The target was a YsxB-like protein, and the binder was a nanobody (VHH) of 121 residues.

Target sequence: MIEATLTENTLDVKGHAGYDKPGKDIVCAAVSILIFTFCEVNKDRLEIETYNADEIAVRFEETVDTSYIKTGFSFMINEYPNNVKFSMSTE

Starting nanobody: QVQLVESGGGLVQAGGSLRLSCAASGFTFRVWRMEWYRQAPGKEREGVASIRPSGHGTRYADSVKGRFTISRDNAKNTVYLQMNSLKPEDTAVYYCNVFGPSLSRIVTRYWGQGTQVTVSA

The two are predicted to dock like this:
Amino acid sequence: MIEATLTENTLDVKGHAGYDKPGKDIVCAAVSILIFTFCEVNKDRLEIETYNADEIAVRFEETVDTSYIKTGFSFMINEYPNNVKFSMSTE
Amino acid sequence: QVQLVESGGGLVQAGGSLRLSCAASGFTFRVWRMEWYRQAPGKEREGVASIRPSGHGTRYADSVKGRFTISRDNAKNTVYLQMNSLKPEDTAVYYCNVFGPSLSRIVTRYWGQGTQVTVSA
């Protein structure tokens, strides 16, 4: 399961979808393109920390618009509720 | 596709200097931490230096601290390693790497092909 947690300045993403084999997992691919598109669009105002092979944190300025991330993860949890978990936190 | 290409290695006498470059492409270079590693003959690959995305926040192995300086140019997607006061024990293949984006795994580690540095006594 992919677990994503969004705050006003951090997107923490950990785990793997477990939908299909590595290289063929459409759920991992969709989450990956969502995250890395967000990173490219906002690259002047964020950086990525890698804790291990299964967890990253995107740290961004609080002025960054997260509406695309929220919308994208809403699509993912509606279509793949057993493979993706998304939560928001006020920390 | 993530690609890392090192250059600037060569043969140098002890006490000399070299500057290594690593040209990066296929990912959003400016948001990822970049690292240099090295591998001497018969030894395991070891971390040498790392630099945060902003260019502020560097770390060094104790064996190179004060002699090596890591830097980056986010406009040119390039990371550098300035190596001063070189010693024979610095002889190794130097690799740049990144824990970078992977569509199949979210992140994975990518290595360049390496550049040979040889320091003669």

The site combined a helical surface of the target, including S32, I33, F36 and E40, with a stretch of strands and loops from K43 to I56 that is rich in acidic side chains. Residues are numbered sequentially along each chain, without an antibody numbering scheme. Nothing was tested at the bench, and all structures and changes in binding are a model's predictions. Each design was built on, and compared with, the current lead, which at first was the starting nanobody. All replacements were in the binder.

The first design carried I106W in CDR3, and predicted affinity decreased. I106 had made only glancing contact with target residues including V13, S32, F36 and I56. With tryptophan there, the complex could not be modelled reliably. A large, rigid indole may need more room than this position offered.

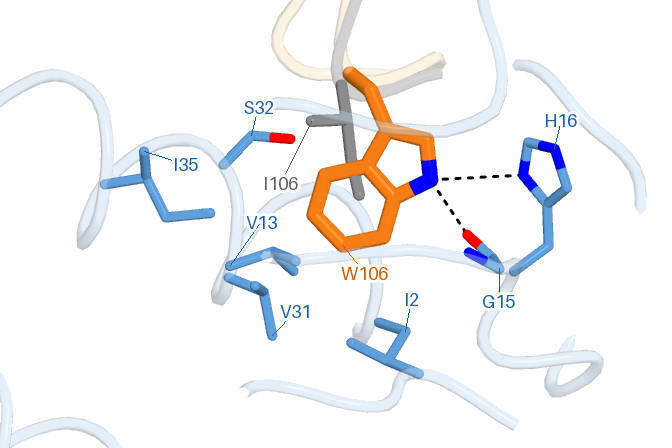
I106W is shown near target V13, G15 and S32, with the old side chain in gray, the new one in orange and target residues in blue. Only one of the repeated predictions is pictured each time, with dashes for its possible hydrogen bonds; only those that persist from model to model count as bonds in the text.

Combining T28D in CDR1 with I106Y was strongly disfavored by the calculation. Binder T28 had formed a hydrogen bond to target E40 and rested against target K43, and no dependable binding mode emerged for the variant. Aspartate would set a negative charge beside E40, while tyrosine again put an aromatic ring at position 106. Either could have been responsible.

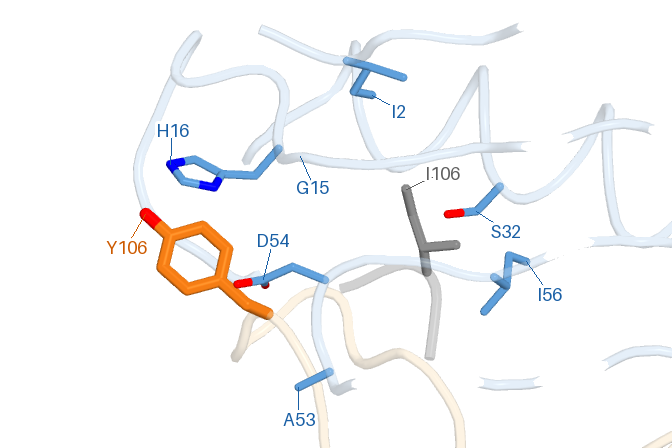
I106Y is overlaid on the lead's pose near target S32, D54 and I56.

With V107S, also in CDR3, predicted affinity fell. The valine had lain against target A53 and I56, whereas the serine variant had no well-defined position on the target. Serine is smaller and unbranched, so the loss of nonpolar surface is a plausible cause.

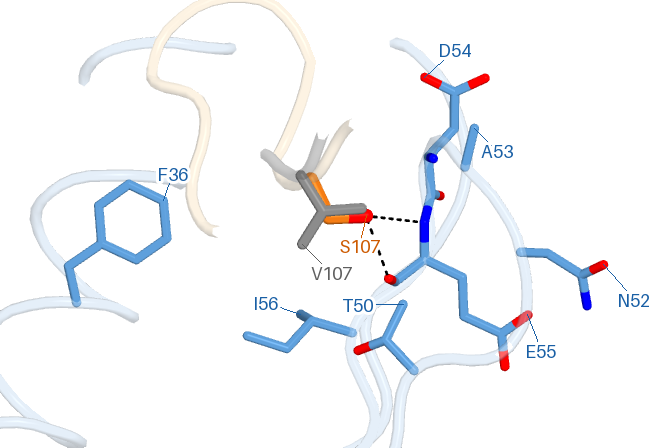
V107S is shown with target T50, A53, D54 and I56.

The next design paired P53G in CDR2 with V107T, and the calculation favored it. Binder P53 had leaned on target E47; glycine, which has the backbone NH that proline lacks, made a backbone hydrogen bond to it instead. Binder T107 touched target T50, E55 and I56 and hydrogen-bonded to the backbone of N52, D54 and E55, including a link between main chains at D54. Threonine keeps the branched shape of valine while adding a hydroxyl, which may suit a loop with exposed peptide groups.

Elsewhere, binder R33 gained a main-chain bond to target I48 and contact with Y51, and binder R52 settled against target E49, while binder S102 lost its bond to target S32. Neither replacement could be credited alone, and both were carried forward in the new lead.

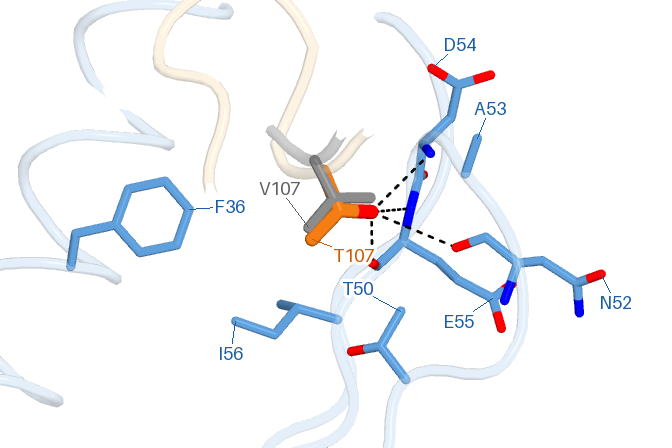
V107T is shown with target T50, N52, D54, E55 and I56.

P101S in CDR3 brought a large decrease in predicted affinity. The proline had sat against target F36, and without it the model found no trustworthy arrangement. Proline offers an aromatic ring a nonpolar face and also restrains its own loop, and serine would do neither.

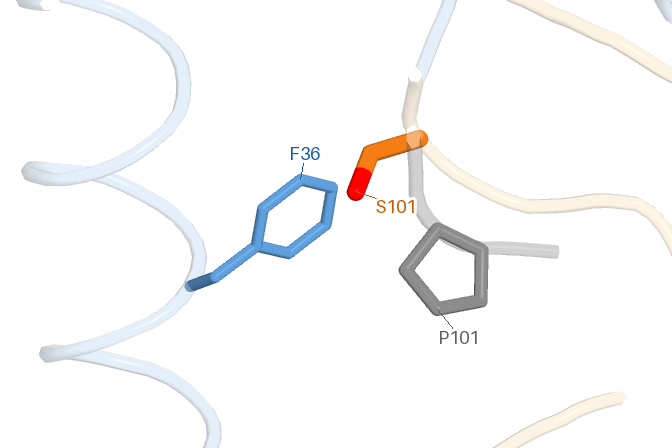
P101S is overlaid on the lead's pose beside target F36.

The calculation strongly disfavored G53I. The backbone of binder G53 had bonded to target E47, but the isoleucine variant could not be placed with confidence. Since proline had been accommodated in the starting design, glycine was not the only possible residue. A bulky, branched side chain may have crowded E47 or distorted the CDR2 turn.

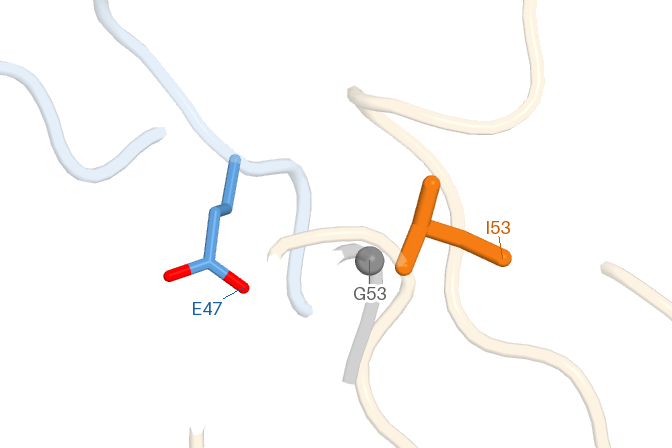
G53I is overlaid on the lead's pose beside target E47.

When L103A was introduced into CDR3, predicted affinity dropped sharply. In the lead, L103 covered target S32, I33 and F36, and its backbone bonded to S32. The variant's binding mode was uncertain. Alanine could in principle keep the backbone bond, which suggests that the leucine side chain mattered as a hydrophobic anchor on the helix.

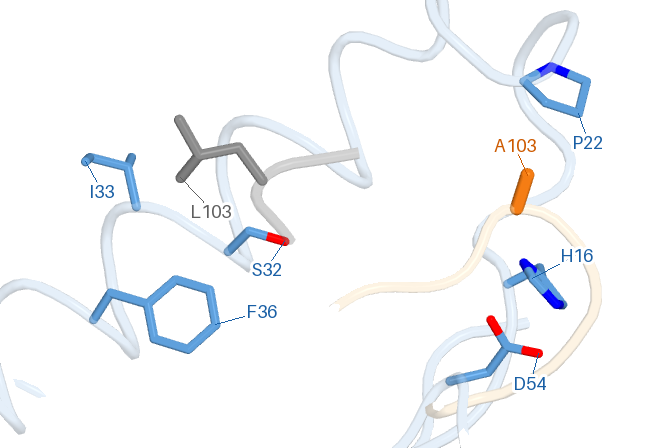
L103A is overlaid on the lead's pose near target S32, I33 and F36.

S104R and I106N, made together in CDR3, were heavily disfavored by the calculation. Binder S104 had only grazed target G23 and C28, while I106 by now rested on target E55 and I56. No reliable complex was obtained. Asparagine would make a hydrophobic contact polar, and arginine would bring positive charge toward target K21 and K24, but the two effects could not be separated.

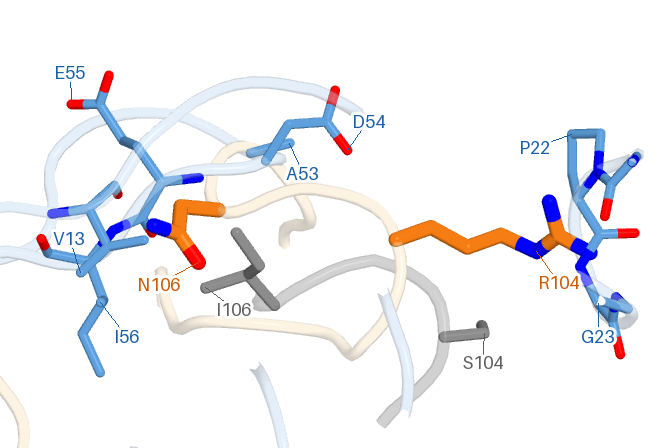
S104R and I106N are overlaid on the lead's pose near target K21, G23, K24, E55 and I56.

For F99A with S104D, both in CDR3, predicted affinity decreased. The ring of binder F99 had spanned target T50, Y51, N52 and A53, whereas alanine reached only T50. Binder D104 touched target G23 and hydrogen-bonded to its backbone. Binder W32 also gained contact with target T50 and I56, and binder R33 formed a salt bridge with target E49. However, R33 left target Y51, and binder L103 lost its packing against target S32 and I33. The new interactions apparently did not repay the lost surface, although neither replacement was tried alone.

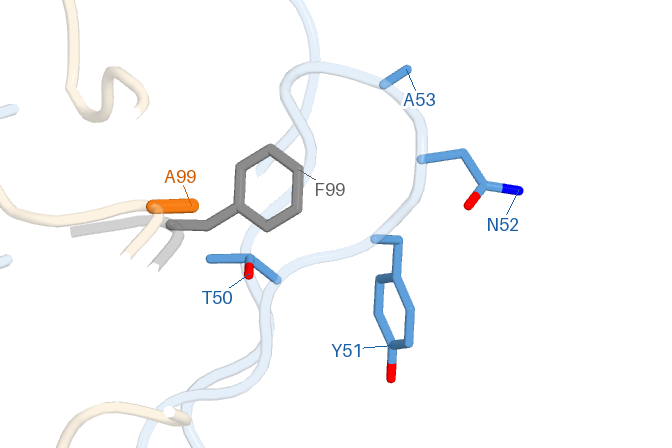
F99A is shown with target T50, Y51, N52 and A53.

A design with R52G in CDR2 and I106L showed a steep decline in predicted affinity. Binder R52 had lain along target E47 and E49, forming salt bridges with both, and the variant could not be positioned reliably. Removing the charge that matched this acidic pair is the readier explanation, though leucine's different branching may also have disturbed the fit against target E55 and I56.

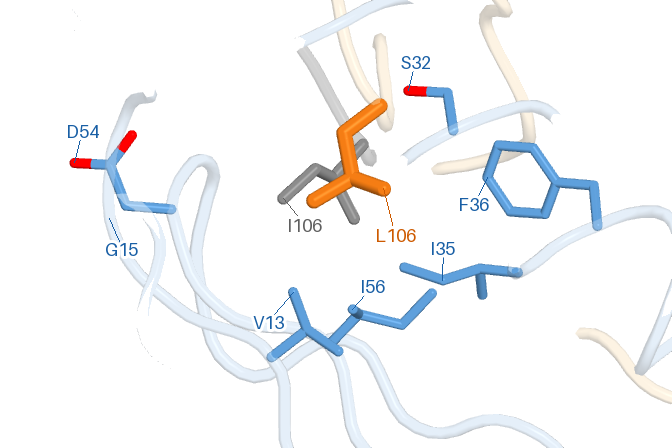
I106L is shown with target S32, F36, D54 and I56.

Next came P101W with I106Y, which the calculation strongly disfavored. The proline that met target F36 and the isoleucine that met target E55 and I56 both gave way to large aromatic residues, and no convincing complex resulted. Added bulk or lost loop rigidity could account for this.

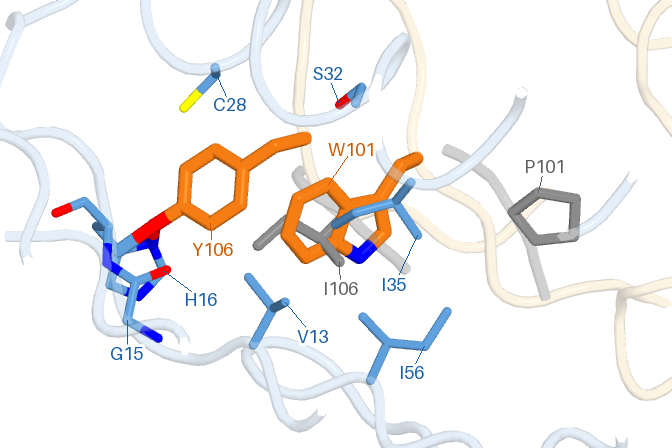
P101W and I106Y are shown with target V13, S32, I35 and I56.

Predicted affinity decreased greatly with S54V in CDR2 and S102I in CDR3. Binder S54 had hydrogen-bonded to target E47, including through its backbone, while binder S102 only brushed target S32 and F36. The model gave no firm placement for the variant. Both replacements exchanged a small polar residue for a branched hydrophobic one, which may have strained either loop.

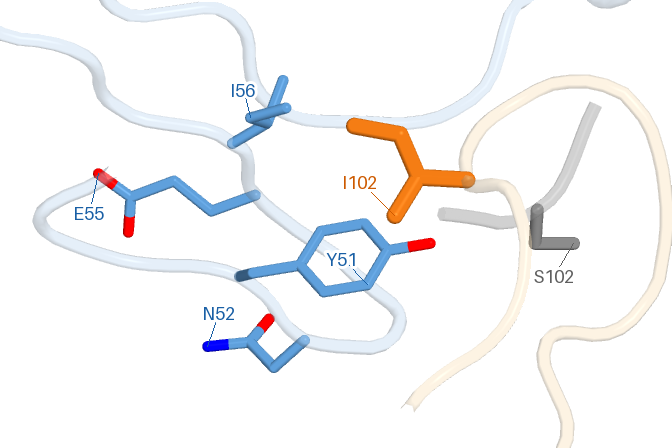
S102I is shown with target Y51, N52, E55 and I56.

F99H, combined with S102I, was likewise strongly disfavored by the calculation, and its binding mode remained unresolved. Histidine is smaller and more polar than phenylalanine and might cover target T50 to A53 less well. Yet S102I was shared with the previous design, so position 102 could have contributed to both results.

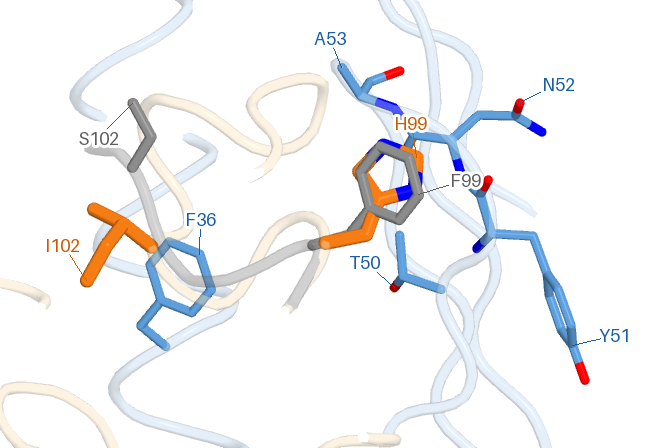
F99H and S102I are overlaid on the lead's pose near target F36, T50, Y51, N52 and A53.

With S54W alone, predicted affinity increased. The serine's bonds to target E47 disappeared, but the tryptophan lay against target D44 and hydrogen-bonded to the backbone of target L46. Binder H56 took up a hydrogen bond to E47, while binder L103 lost contact with target F36. The indole's long reach and NH donor probably let it engage a neighboring patch that serine had not. The serine hydroxyl was thus dispensable, and this design became the current lead.

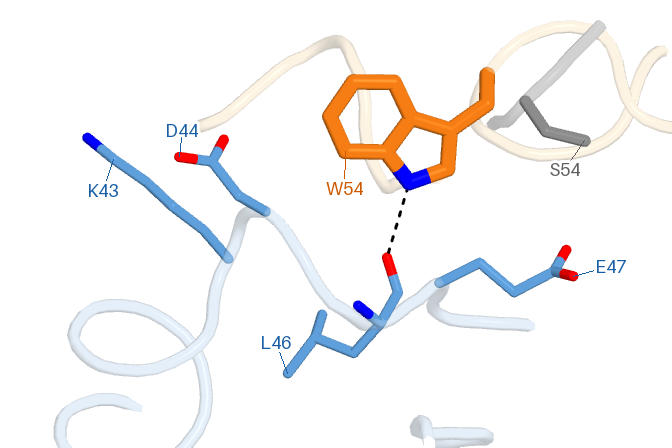
S54W is shown with target K43, D44, L46 and E47.

The calculation favored R30N in CDR1 together with T108I in CDR3. Binder R30 had formed a salt bridge with target D44, but had also pressed against the like-charged target K43. Asparagine made no persistent contact, and position 108 only skimmed target A53 before and after. Binder H56 gained packing against target E47, and binder W54 lost its contact with D44. Relief of repulsion may have outweighed the salt bridge, but the contacts do not clearly explain the gain or show which replacement produced it. Both were kept in the current lead.

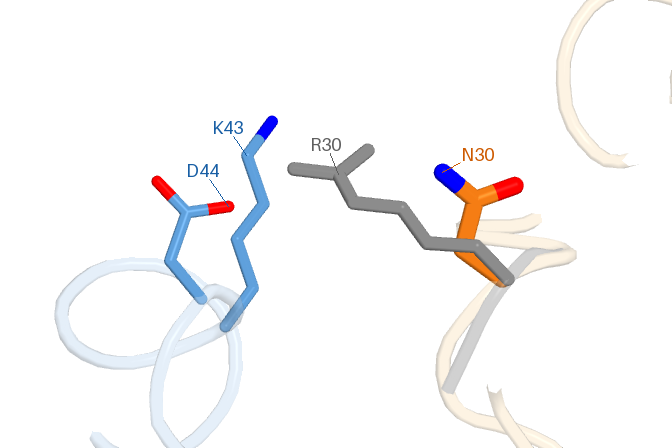
R30N is shown with target K43 and D44.

R52S and G53R, adjacent in CDR2, lowered predicted affinity markedly. Binder R52 had still bridged target E47 and E49, despite lying near the positive target R59, and binder G53 now had only slight contact with E47. The variant could not be modelled dependably. Moving the arginine along by one residue preserved net charge, but probably not the geometry of the salt bridges, and it also put bulk where isoleucine had been disfavored.

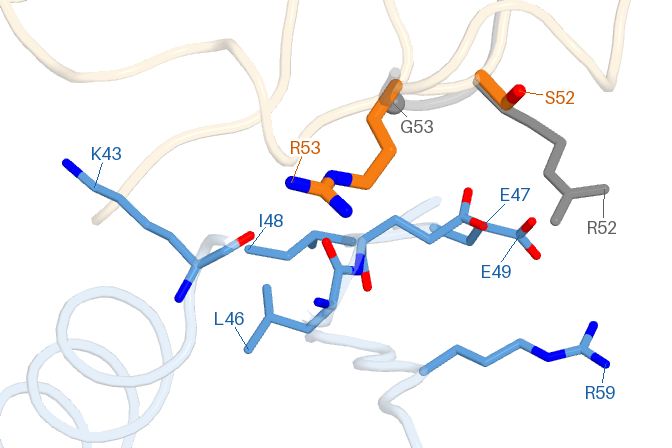
R52S and G53R are overlaid on the lead's pose near target E47, E49 and R59.

The pairing of T28N with R52Y was strongly disfavored by the calculation, again without a well-defined complex. Tyrosine cannot form salt bridges with target E47 and E49, and asparagine may not reproduce threonine's fit against target E40 and K43. Every design lacking binder R52 had fared poorly, although each also carried another replacement.

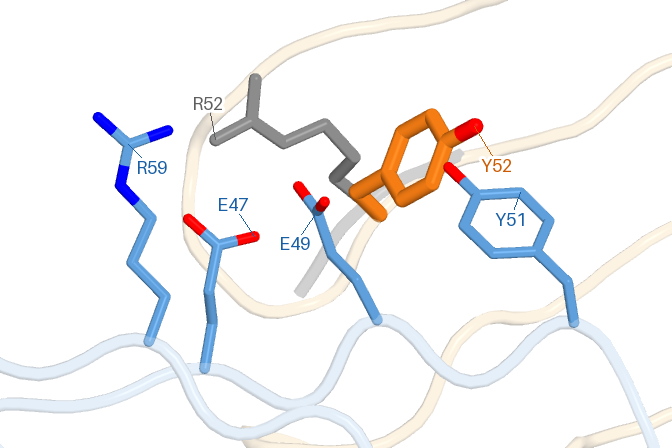
R52Y is overlaid on the lead's pose near target E47, E49, Y51 and R59.

The best design overall therefore carried R30N, P53G, S54W, V107T and T108I. Its predicted affinity was much higher than that of the starting nanobody, and its interface was modelled with moderate confidence.

Final nanobody: QVQLVESGGGLVQAGGSLRLSCAASGFTFNVWRMEWYRQAPGKEREGVASIRGWGHGTRYADSVKGRFTISRDNAKNTVYLQMNSLKPEDTAVYYCNVFGPSLSRITIRYWGQGTQVTVSA

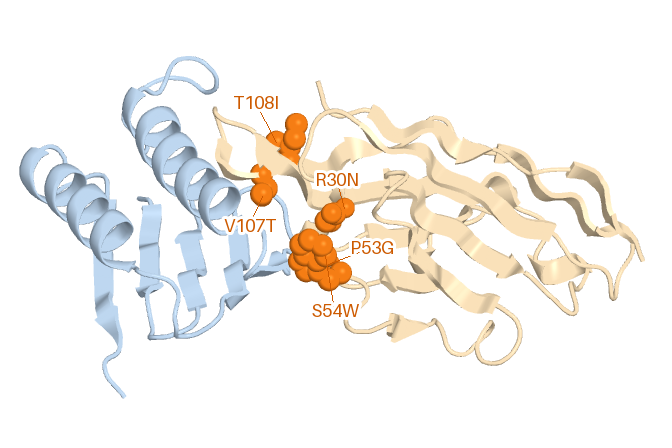
The final complex is shown with the target in pale blue, the binder in pale orange and the side chains that differ from the start as orange spheres.

Against this target, the predictions favored nonpolar contact on the helix and hydrogen bonding along the neighboring strand and loop. Binder P101 and L103, both touching target F36 in the final model, had the clearest support as hydrophobic anchors. Binder F99 spread an aromatic ring over target T50 to A53, and binder I106 met target E55 and I56. At position 107, branched, hydroxyl-bearing threonine engaged the target backbone around D54, whose side chain paired with binder R105.

On the strand, binder V31 and R33 made main-chain bonds to target I48, with binder W32 against target F36 and I48. The favored CDR2 combined a positive R52 facing target E47 and E49, a compact residue at 53 and tryptophan at 54 bonding to the backbone of target L46. In CDR1, it was threonine at 28 that met target E40, and a neutral residue at 30 was accepted near target K43.

The predictions argued against trimming L103, putting serine at 101 or 107, or placing isoleucine at 53 or tryptophan at 106. Less certainly, because the evidence came from paired replacements, they also argued against replacing T28, R52 or F99 and against isoleucine at 102.